Interviewer: The target is a DUF4143 domain-containing protein from Candidatus Atribacteria bacterium HGW-Atribacteria-1: MSCIEETQYFSLLPIFSYSLKIQRVNPKKIISLDNGLRSAVAFKFSQDRGKLAENLVGLTLQIRGEQKEIFYWKSRGEVDFVVKENNHLSAINVCFSNTIPDRETKSLLEFKQEFQNVKNIILLTEDLQKEENGIKFIPLWKWLIY

The starting design is an 80-residue minibinder: NIEKIEKQLKQLFKQLFELAFYIREDPKNKKLKKAFKKVKKNAKKLFKILKKSSKDSKKEKKIVKRGEEFFKIMEKLVNQ

Predicted starting complex, target first:
Amino acid sequence: MSCIEETQYFSLLPIFSYSLKIQRVNPKKIISLDNGLRSAVAFKFSQDRGKLAENLVGLTLQIRGEQKEIFYWKSRGEVDFVVKENNHLSAINVCFSNTIPDRETKSLLEFKQEFQNVKNIILLTEDLQKEENGIKFIPLWKWLIY
Amino acid sequence: NIEKIEKQLKQLFKQLFELAFYIREDPKNKKLKKAFKKVKKNAKKLFKILKKSSKDSKKEKKIVKRGEEFFKIMEKLVNQ
């Protein structure tokens, strides 16, 4: 039984900024593994298919990247995950649905304009696969196993 | 061929995700957990076939690692 592994119920993501003070004063984003935290804090997350997809991606990124730092980013819009690997940045939004609201692509393009060395901007989708305006649209299932 | 295998894996992934969602809504439902285990078993079989279709040892190693990570996370999502 991996009780120690099962006691890790939350991951807290800082906001992406090169300023440690800005990271420190901004809220952390909660990525939750555990149904047992069905307290008032965790209740909202268990009812949302979109949040479940986001949690799945966040946990996957954490397992994949021992030497990668993982953040969220917020400006006018929001980027769900920012992955910093050495000098390269990747921005990832999760939109597991049949339609892609403009805000999902606009926030990714805003991130690319704001920061240098942005290697990838990715939108994880239900079915849509294409590349448009520098955004890689990748079905979530494909991203998870390839 | 690989295209057929990928279509089937896509369907099984959607089933696993849907089952995980409903199990988290009703964690005591043994029928849902049994269905999840069965779909996961079938997905593992297809994943094994996909692995064998790889002709590049680097791609094969990546696919194996990604599959193990995915199934580990899905198991944790439904068993907490």

How does it sit?

Designer: Mainly on its first and third helices. Binder Phe13, Phe17, Phe70 and Ile73 cover a hydrophobic target surface that includes Leu52, Leu56, Phe96 and Leu144, with polar contacts around it. All structures here are computed, and every change in binding is a prediction, not a measurement.

Interviewer: The first round is F17L+E69P. In helix 1, binder Phe17 touches target Arg49, Leu52, Ala53 and Phe96; in helix 3, Glu69 forms a salt bridge with target Arg64. Would predicted binding be unaffected?

Designer: No, it would drop sharply. The binder shifts, Leu17 moves to target Leu140, Trp141 and Leu144, and the bridge disappears. Proline may also distort helix 3, though the two effects can't be separated.

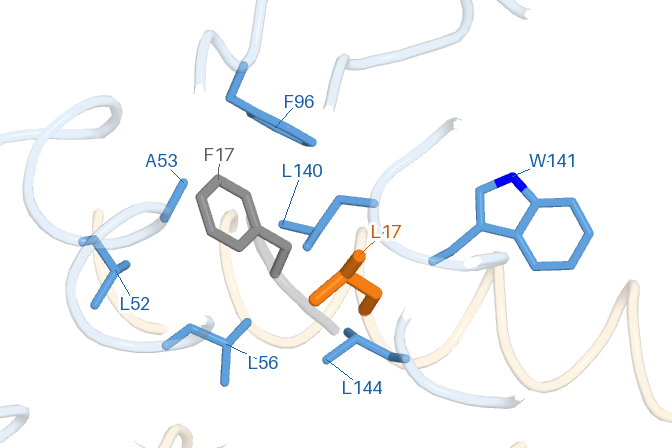
F17L near target Leu52, Phe96 and Trp141, with the old side chain gray, the new one orange and target residues blue. Here and below, any dashes link polar atoms that lie close in one sampled model; only those that persist from model to model count as bonds in the text.

Interviewer: In helix 1, binder Lys10 pairs with target Asp127, and Phe13 nestles among target Leu56, Phe96, Leu140, Trp141 and Leu144. Would K10M+F13R likely compromise the hold?

Designer: Unlikely; the predicted hold stays about the same. The binder repositions, with Met10 against target Trp141 and Arg13 against Ile145. Binder Phe17 now reaches target Leu140 and Trp141, perhaps substituting for the lost ring. The starting design stays.

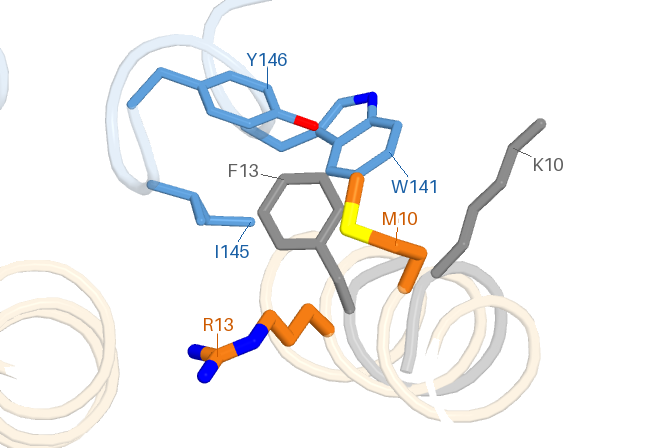
K10M+F13R beside target Trp141, Ile145 and Tyr146.

Interviewer: Binder Glu18, in helix 1, bridges to target Arg49, while Lys62, in helix 3, hydrogen-bonds to the backbone of target Tyr146. Does E18N+K62H make the modelled association less stable?

Designer: No, it is predicted to become more stable, and this is now the best design so far. Asn18 only grazes Arg49, while His62 keeps the hydrogen bond and also rests against Tyr146. That packing may help, but neither replacement appears alone.

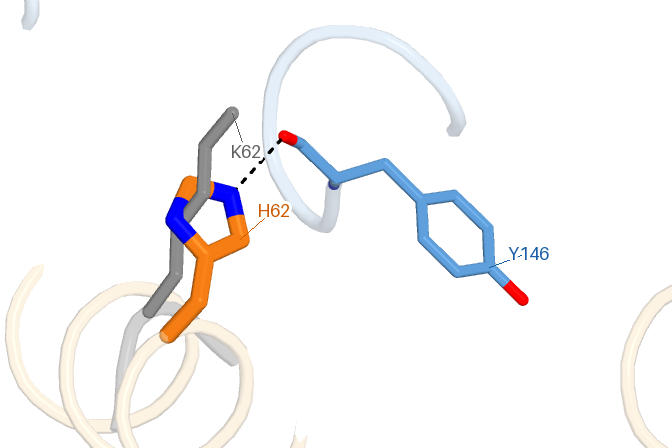
K62H beside target Tyr146.

Interviewer: In helix 1, binder Glu6 touches target Trp141 and hydrogen-bonds to Tyr146, and Arg24 bonds to the backbone of target Leu33. How would you describe the impact of E6N+R24D?

Designer: Negative, by the prediction. The binder moves, Asn6 finds no lasting partner, and Asp24 touches only target Leu52. Both shorter side chains probably fall short of their former partners.

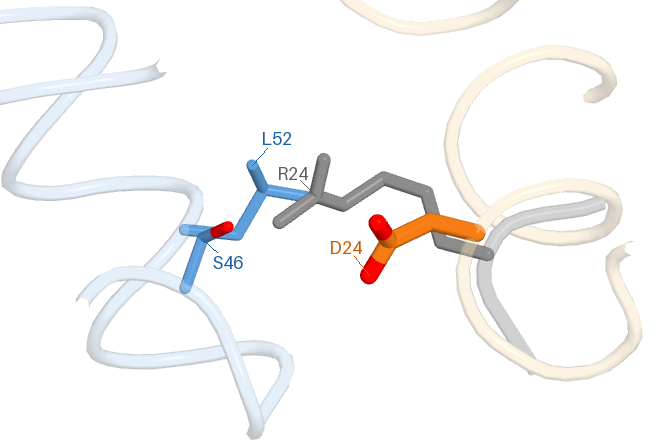
R24D with target Ser46 and Leu52.

Interviewer: Also in helix 1, binder Leu9 touches target Ile145, and Lys10 meets target Asp127 and Trp141. With L9M+K10W, does the binder become less sticky?

Designer: Yes, less sticky in the model. Met9 loses steady contact and Trp10 takes over Ile145. The binder slides, pulling its Glu6 off target Trp141 and Tyr146, and the new packing apparently doesn't compensate.

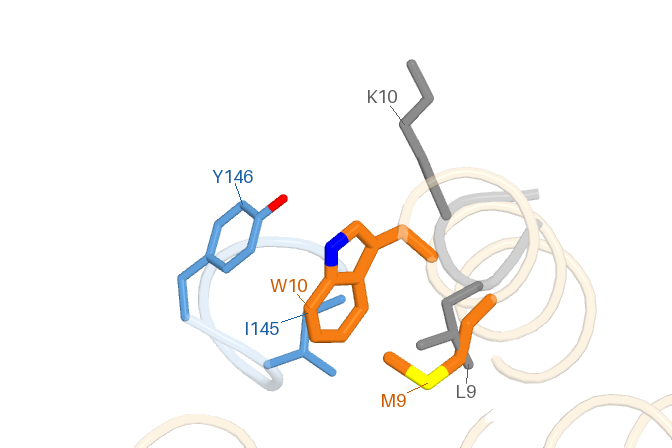
L9M+K10W near target Ile145 and Tyr146.

Interviewer: Binder Lys10 still pairs with target Asp127, and farther along helix 1, Phe21 touches target Asp48, Arg49 and Leu52. True or false: K10V+F21W binds less well than the best design so far.

Designer: False; it is predicted to bind about as well. In a shifted arrangement, Val10 meets target Trp141 and Ile145, while Trp21 reaches Ala53 and Phe96. Hydrophobic contact may offset the lost bridge. Neither replacement is kept.

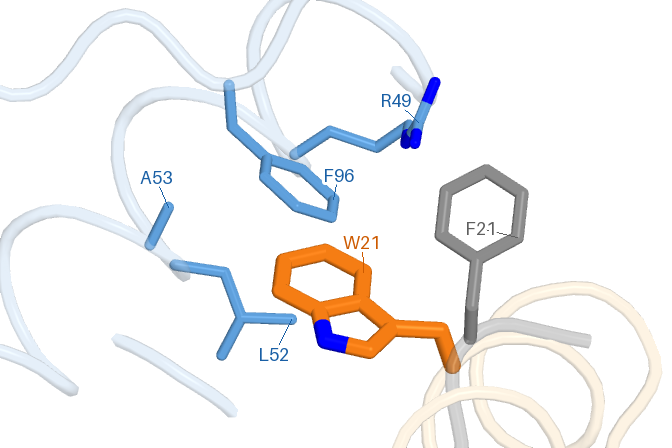
F21W among target Arg49, Leu52, Ala53 and Phe96.

Interviewer: Binder Lys14, in helix 1, bridges to target Asp127; binder Ile63, in helix 3, currently has no steady partner. Would K14F+I63L leave predicted binding unaffected?

Designer: No, it would rise, so both are carried forward. Phe14 lies against target Phe96 and Glu126, and Leu63 reaches target Tyr146. Binder Lys10 still pairs with Asp127, so the design plausibly gains nonpolar contact without abandoning that charge.

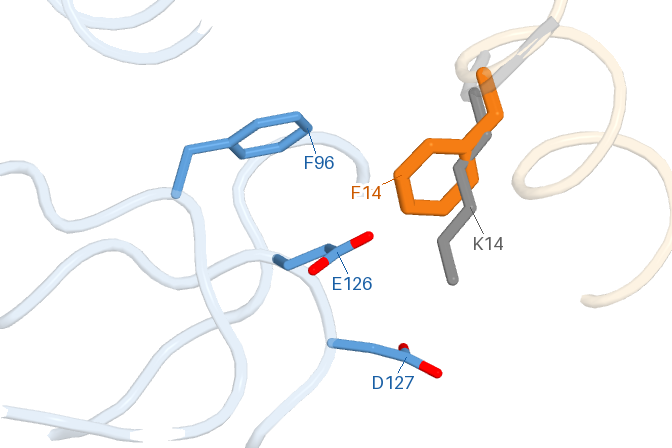
K14F with target Phe96, Glu126 and Asp127.

Interviewer: Binder Lys10 and Glu69 bridge to target Asp127 and Arg64, respectively. Would K10H+E69K likely compromise the hold?

Designer: Yes, severely, according to the prediction. The model can't place the binder reliably, so there are no new contacts to read. Histidine is mostly uncharged, and Lys69 would face a positive arginine, so both bridges are probably forfeited.

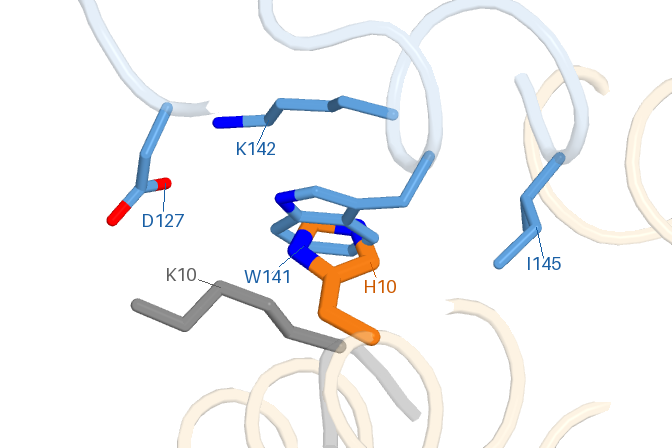
K10H overlaid on the earlier pose, near target Asp127, Trp141 and Ile145.

Interviewer: In helix 1, binder Arg24 bonds to the backbone of target Leu33 and Arg38, and Glu25 pairs with Arg38. Does R24Q+E25F make the association less stable?

Designer: Yes, far less stable in the model. Gln24 keeps only target Leu52, while Phe25 meets Phe45, Asp48, Arg49 and Leu52. The ring's contacts seemingly can't make up for the lost polar links.

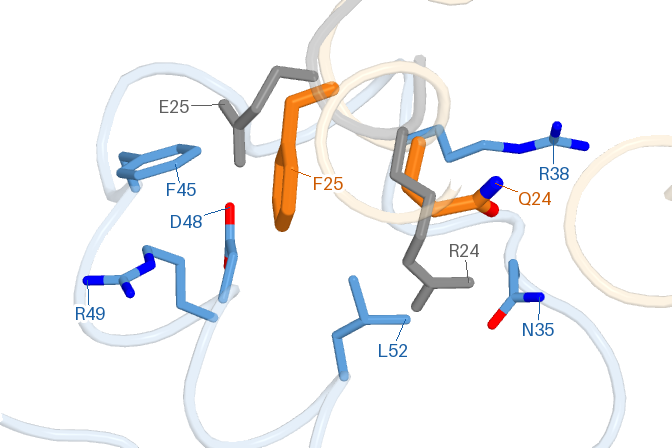
R24Q+E25F near target Asn35, Arg38, Phe45 and Leu52.

Interviewer: Binder Phe21 touches target Asp48, Arg49 and Leu52, and Gln80, at the chain's end, touches target Tyr9 and shares a backbone hydrogen bond with Asn35. What is the impact of F21W+Q80R?

Designer: Strongly negative, the prediction says. Trp21 retains only Leu52, Arg80 just brushes Tyr9, and the displaced binder's Phe13 leaves target Phe96 and Leu140. F21W is tolerated alongside K10V, so context probably matters.

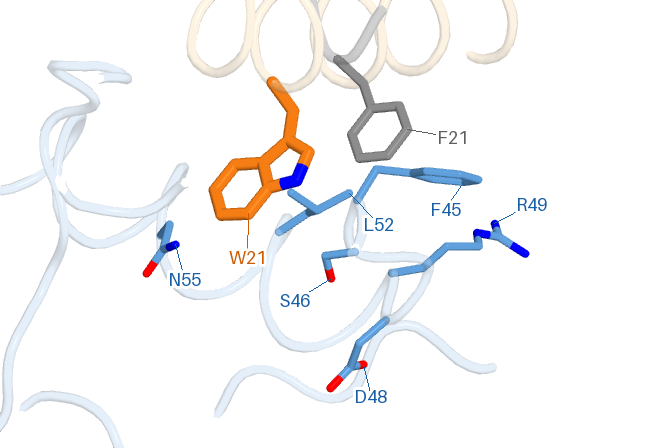
F21W near target Phe45, Asp48, Arg49 and Leu52.

Interviewer: Binder Lys10 meets target Asp127 and Trp141, and Pro27, in a loop, grazes target Asn35. With K10M+P27L, is the binder less sticky?

Designer: Yes, it is expected to be much less sticky. Met10 moves to target Ile145, Leu27 touches Asn35, and binder Glu6 loses its partners. A similar shift is harmless with K10M+F13R, so these contacts don't fully explain the drop.

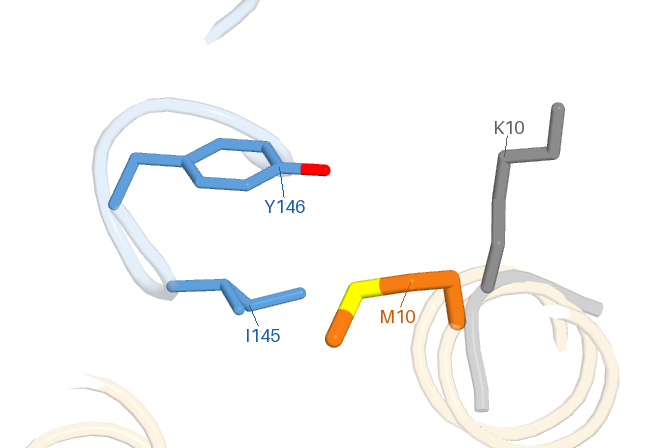
K10M beside target Ile145 and Tyr146.

Interviewer: Binder Leu9 touches target Ile145, and Phe14 touches target Phe96 and Glu126. True or false: L9F+F14A binds less well than the best design so far.

Designer: False; predicted binding is about equal, and neither is kept. Ala14 loses contact, while Phe9 touches target Trp141 as well as Ile145. One ring may compensate for the other, or Phe14 may contribute little.

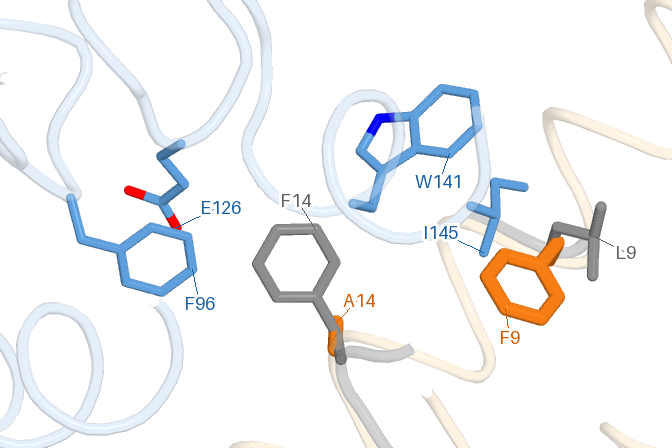
L9F+F14A with target Phe96, Glu126, Trp141 and Ile145.

Interviewer: Binder Phe13 sits in its hydrophobic pocket, and Ile73, in helix 3, touches target Leu56, Thr60 and Ile63. Would F13W+I73A leave predicted binding unaffected?

Designer: No, it would fall steeply. The binder shifts, Trp13 reaches only target Ile145, and Ala73 makes just glancing contacts. Since arginine is tolerated at 13 in another pairing, thinner packing at 73 may share the blame.

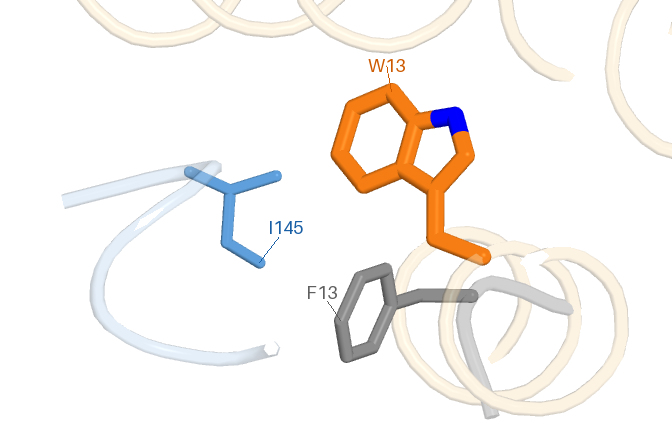
F13W beside target Ile145.

Interviewer: Binder Met74, in helix 3, no longer has a steady target contact. Would M74F likely compromise the hold?

Designer: Unlikely; the predicted hold tightens, making this the best design so far. Phe74 reaches target Leu56, binder Phe70 gains target Ile145, and binder Lys76 gains target Leu59 and Ile63. This lone replacement earns the credit, probably because its rigid ring seats the helix better, although binder Arg24 and Arg66 lose hydrogen bonds to the target backbone.

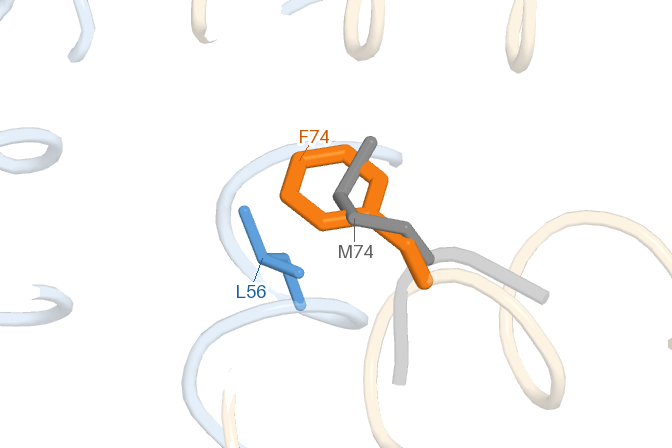
M74F beside target Leu56.

Interviewer: In the same helix, binder Leu63 touches target Tyr146, and Phe70 touches target Leu144 and Ile145. Does L63K+F70M make the association less stable?

Designer: Yes, the modelled association is much less stable. Lys63 still meets Tyr146, but Met70 keeps only Leu144, and binder Glu69 and Lys72 come away from target Ile63. Trading hydrophobic bulk for flexible chains may unseat helix 3.

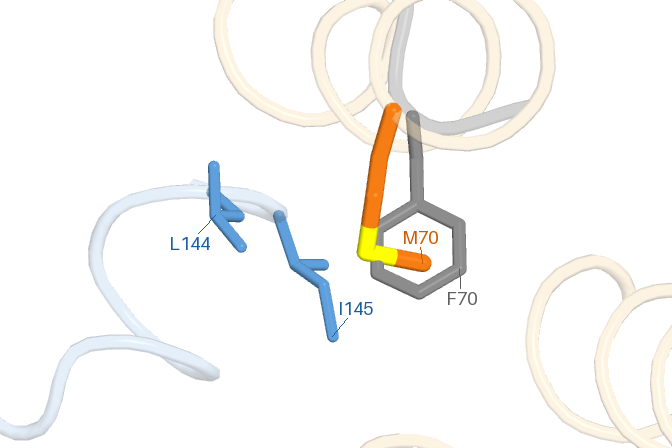
F70M with target Leu144 and Ile145.

Interviewer: Binder Glu6 rests against target Trp141 and Tyr146, hydrogen-bonding to the latter. How would you describe the impact of E6D?

Designer: Very negative, as predicted, with no trustworthy placement of the binder. Aspartate keeps the charge but is one carbon shorter, which suggests that reach matters here.

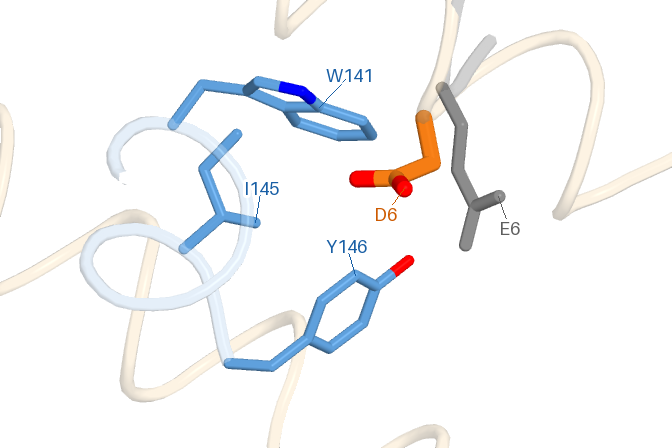
E6D overlaid on the earlier pose, near target Trp141, Ile145 and Tyr146.

Interviewer: Binder Phe17 touches target Arg49, Leu52, Ala53, Leu56 and Phe96, and Ile73 touches target Leu56, Thr60 and Ile63. With F17L+I73T, is the binder less sticky?

Designer: No, about equally sticky in the model, and neither is adopted. Leu17 retains Leu52 and Phe96, while Thr73 meets Leu56, Leu59 and Thr60. Moderately smaller side chains seem adequate, which casts suspicion on the proline in the first round.

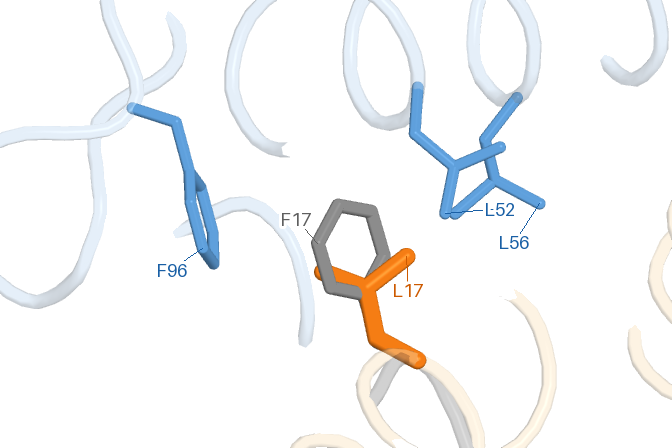
F17L with target Leu52, Leu56 and Phe96.

Interviewer: Binder Glu6 bonds to target Tyr146, and Glu69 pairs with target Arg64. True or false: E6M+E69V binds less well than the best design so far.

Designer: True; predicted binding is far weaker, and the model settles on no reliable arrangement. Nonpolar side chains can't reproduce either glutamate's polar bond, though losing Glu6 might be enough by itself.

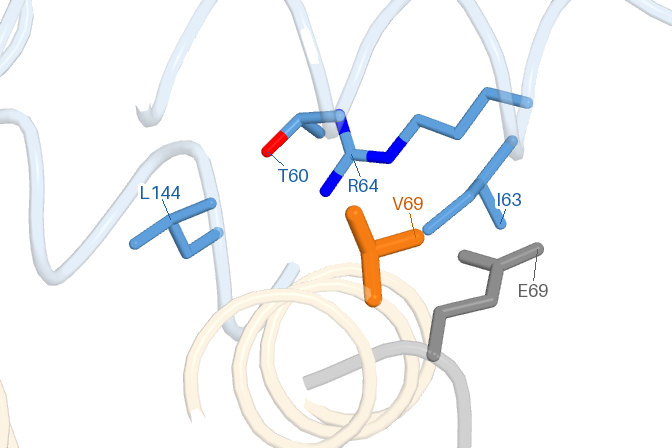
E69V overlaid on the earlier pose, near target Thr60, Ile63, Arg64 and Leu144.

Interviewer: Binder Glu6 contacts target Trp141 and Tyr146, and Lys72, in helix 3, leans on target Ile63. Would E6K+K72A leave predicted binding unaffected?

Designer: No, it would drop greatly, leaving the binder's position uncertain. Lysine has length but can't accept a hydrogen bond as glutamate does, which may explain it. Ala72's share is unknown.

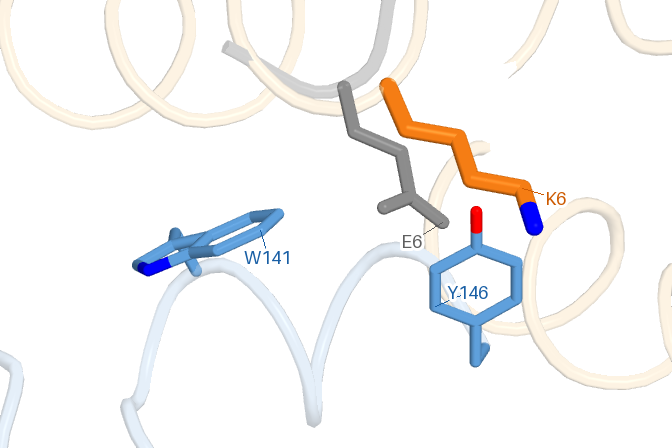
E6K overlaid on the earlier pose, near target Trp141 and Tyr146.

Interviewer: Which design comes out best overall?

Designer: The one carrying K14F+E18N+K62H+I63L+M74F, with a confidently modelled interface and far better predicted binding than the start: NIEKIEKQLKQLFFQLFNLAFYIREDPKNKKLKKAFKKVKKNAKKLFKILKKSSKDSKKEKHLVKRGEEFFKIFEKLVNQ

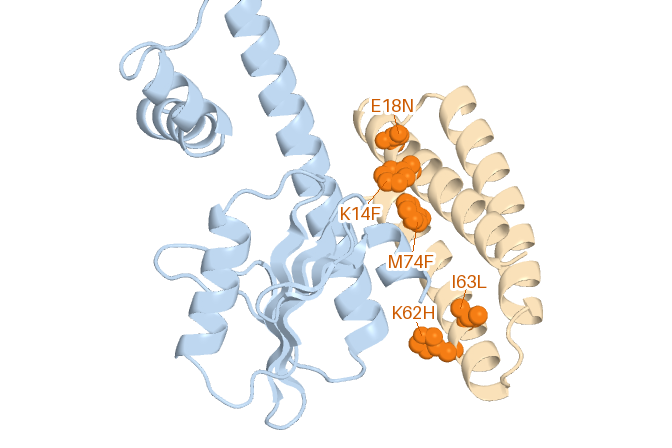
The final complex, with the target pale blue, the binder pale orange and side chains that differ from the start as orange spheres.

Interviewer: What does this target want from a binder?

Designer: The predictions favor broad hydrophobic coverage from helices 1 and 3. Binder Phe13, Phe17 and Phe21 span the target surface from Trp141 through Phe96 to Leu52, while Phe70, Ile73 and Phe74 cover target Leu144, Ile145 and Leu56. Phe74 is the clearest gain. Phe14 by target Phe96, and His62 and Leu63 by target Tyr146, arrive in favorable pairs, so their individual worth is uncertain. Leucine at 17 with threonine at 73 is tolerated.

At the edges, the predictions favor glutamate at binder position 6, reaching target Tyr146; even aspartate fares badly. They also favor keeping Glu69 opposite target Arg64, and Arg24, though the evidence for both comes from paired replacements. No variant replacing binder Lys10, the partner of target Asp127, does better. They argue against proline within helix 3, lysine facing Arg64, and the pairings that shrink Phe70 or cut Ile73 down to alanine.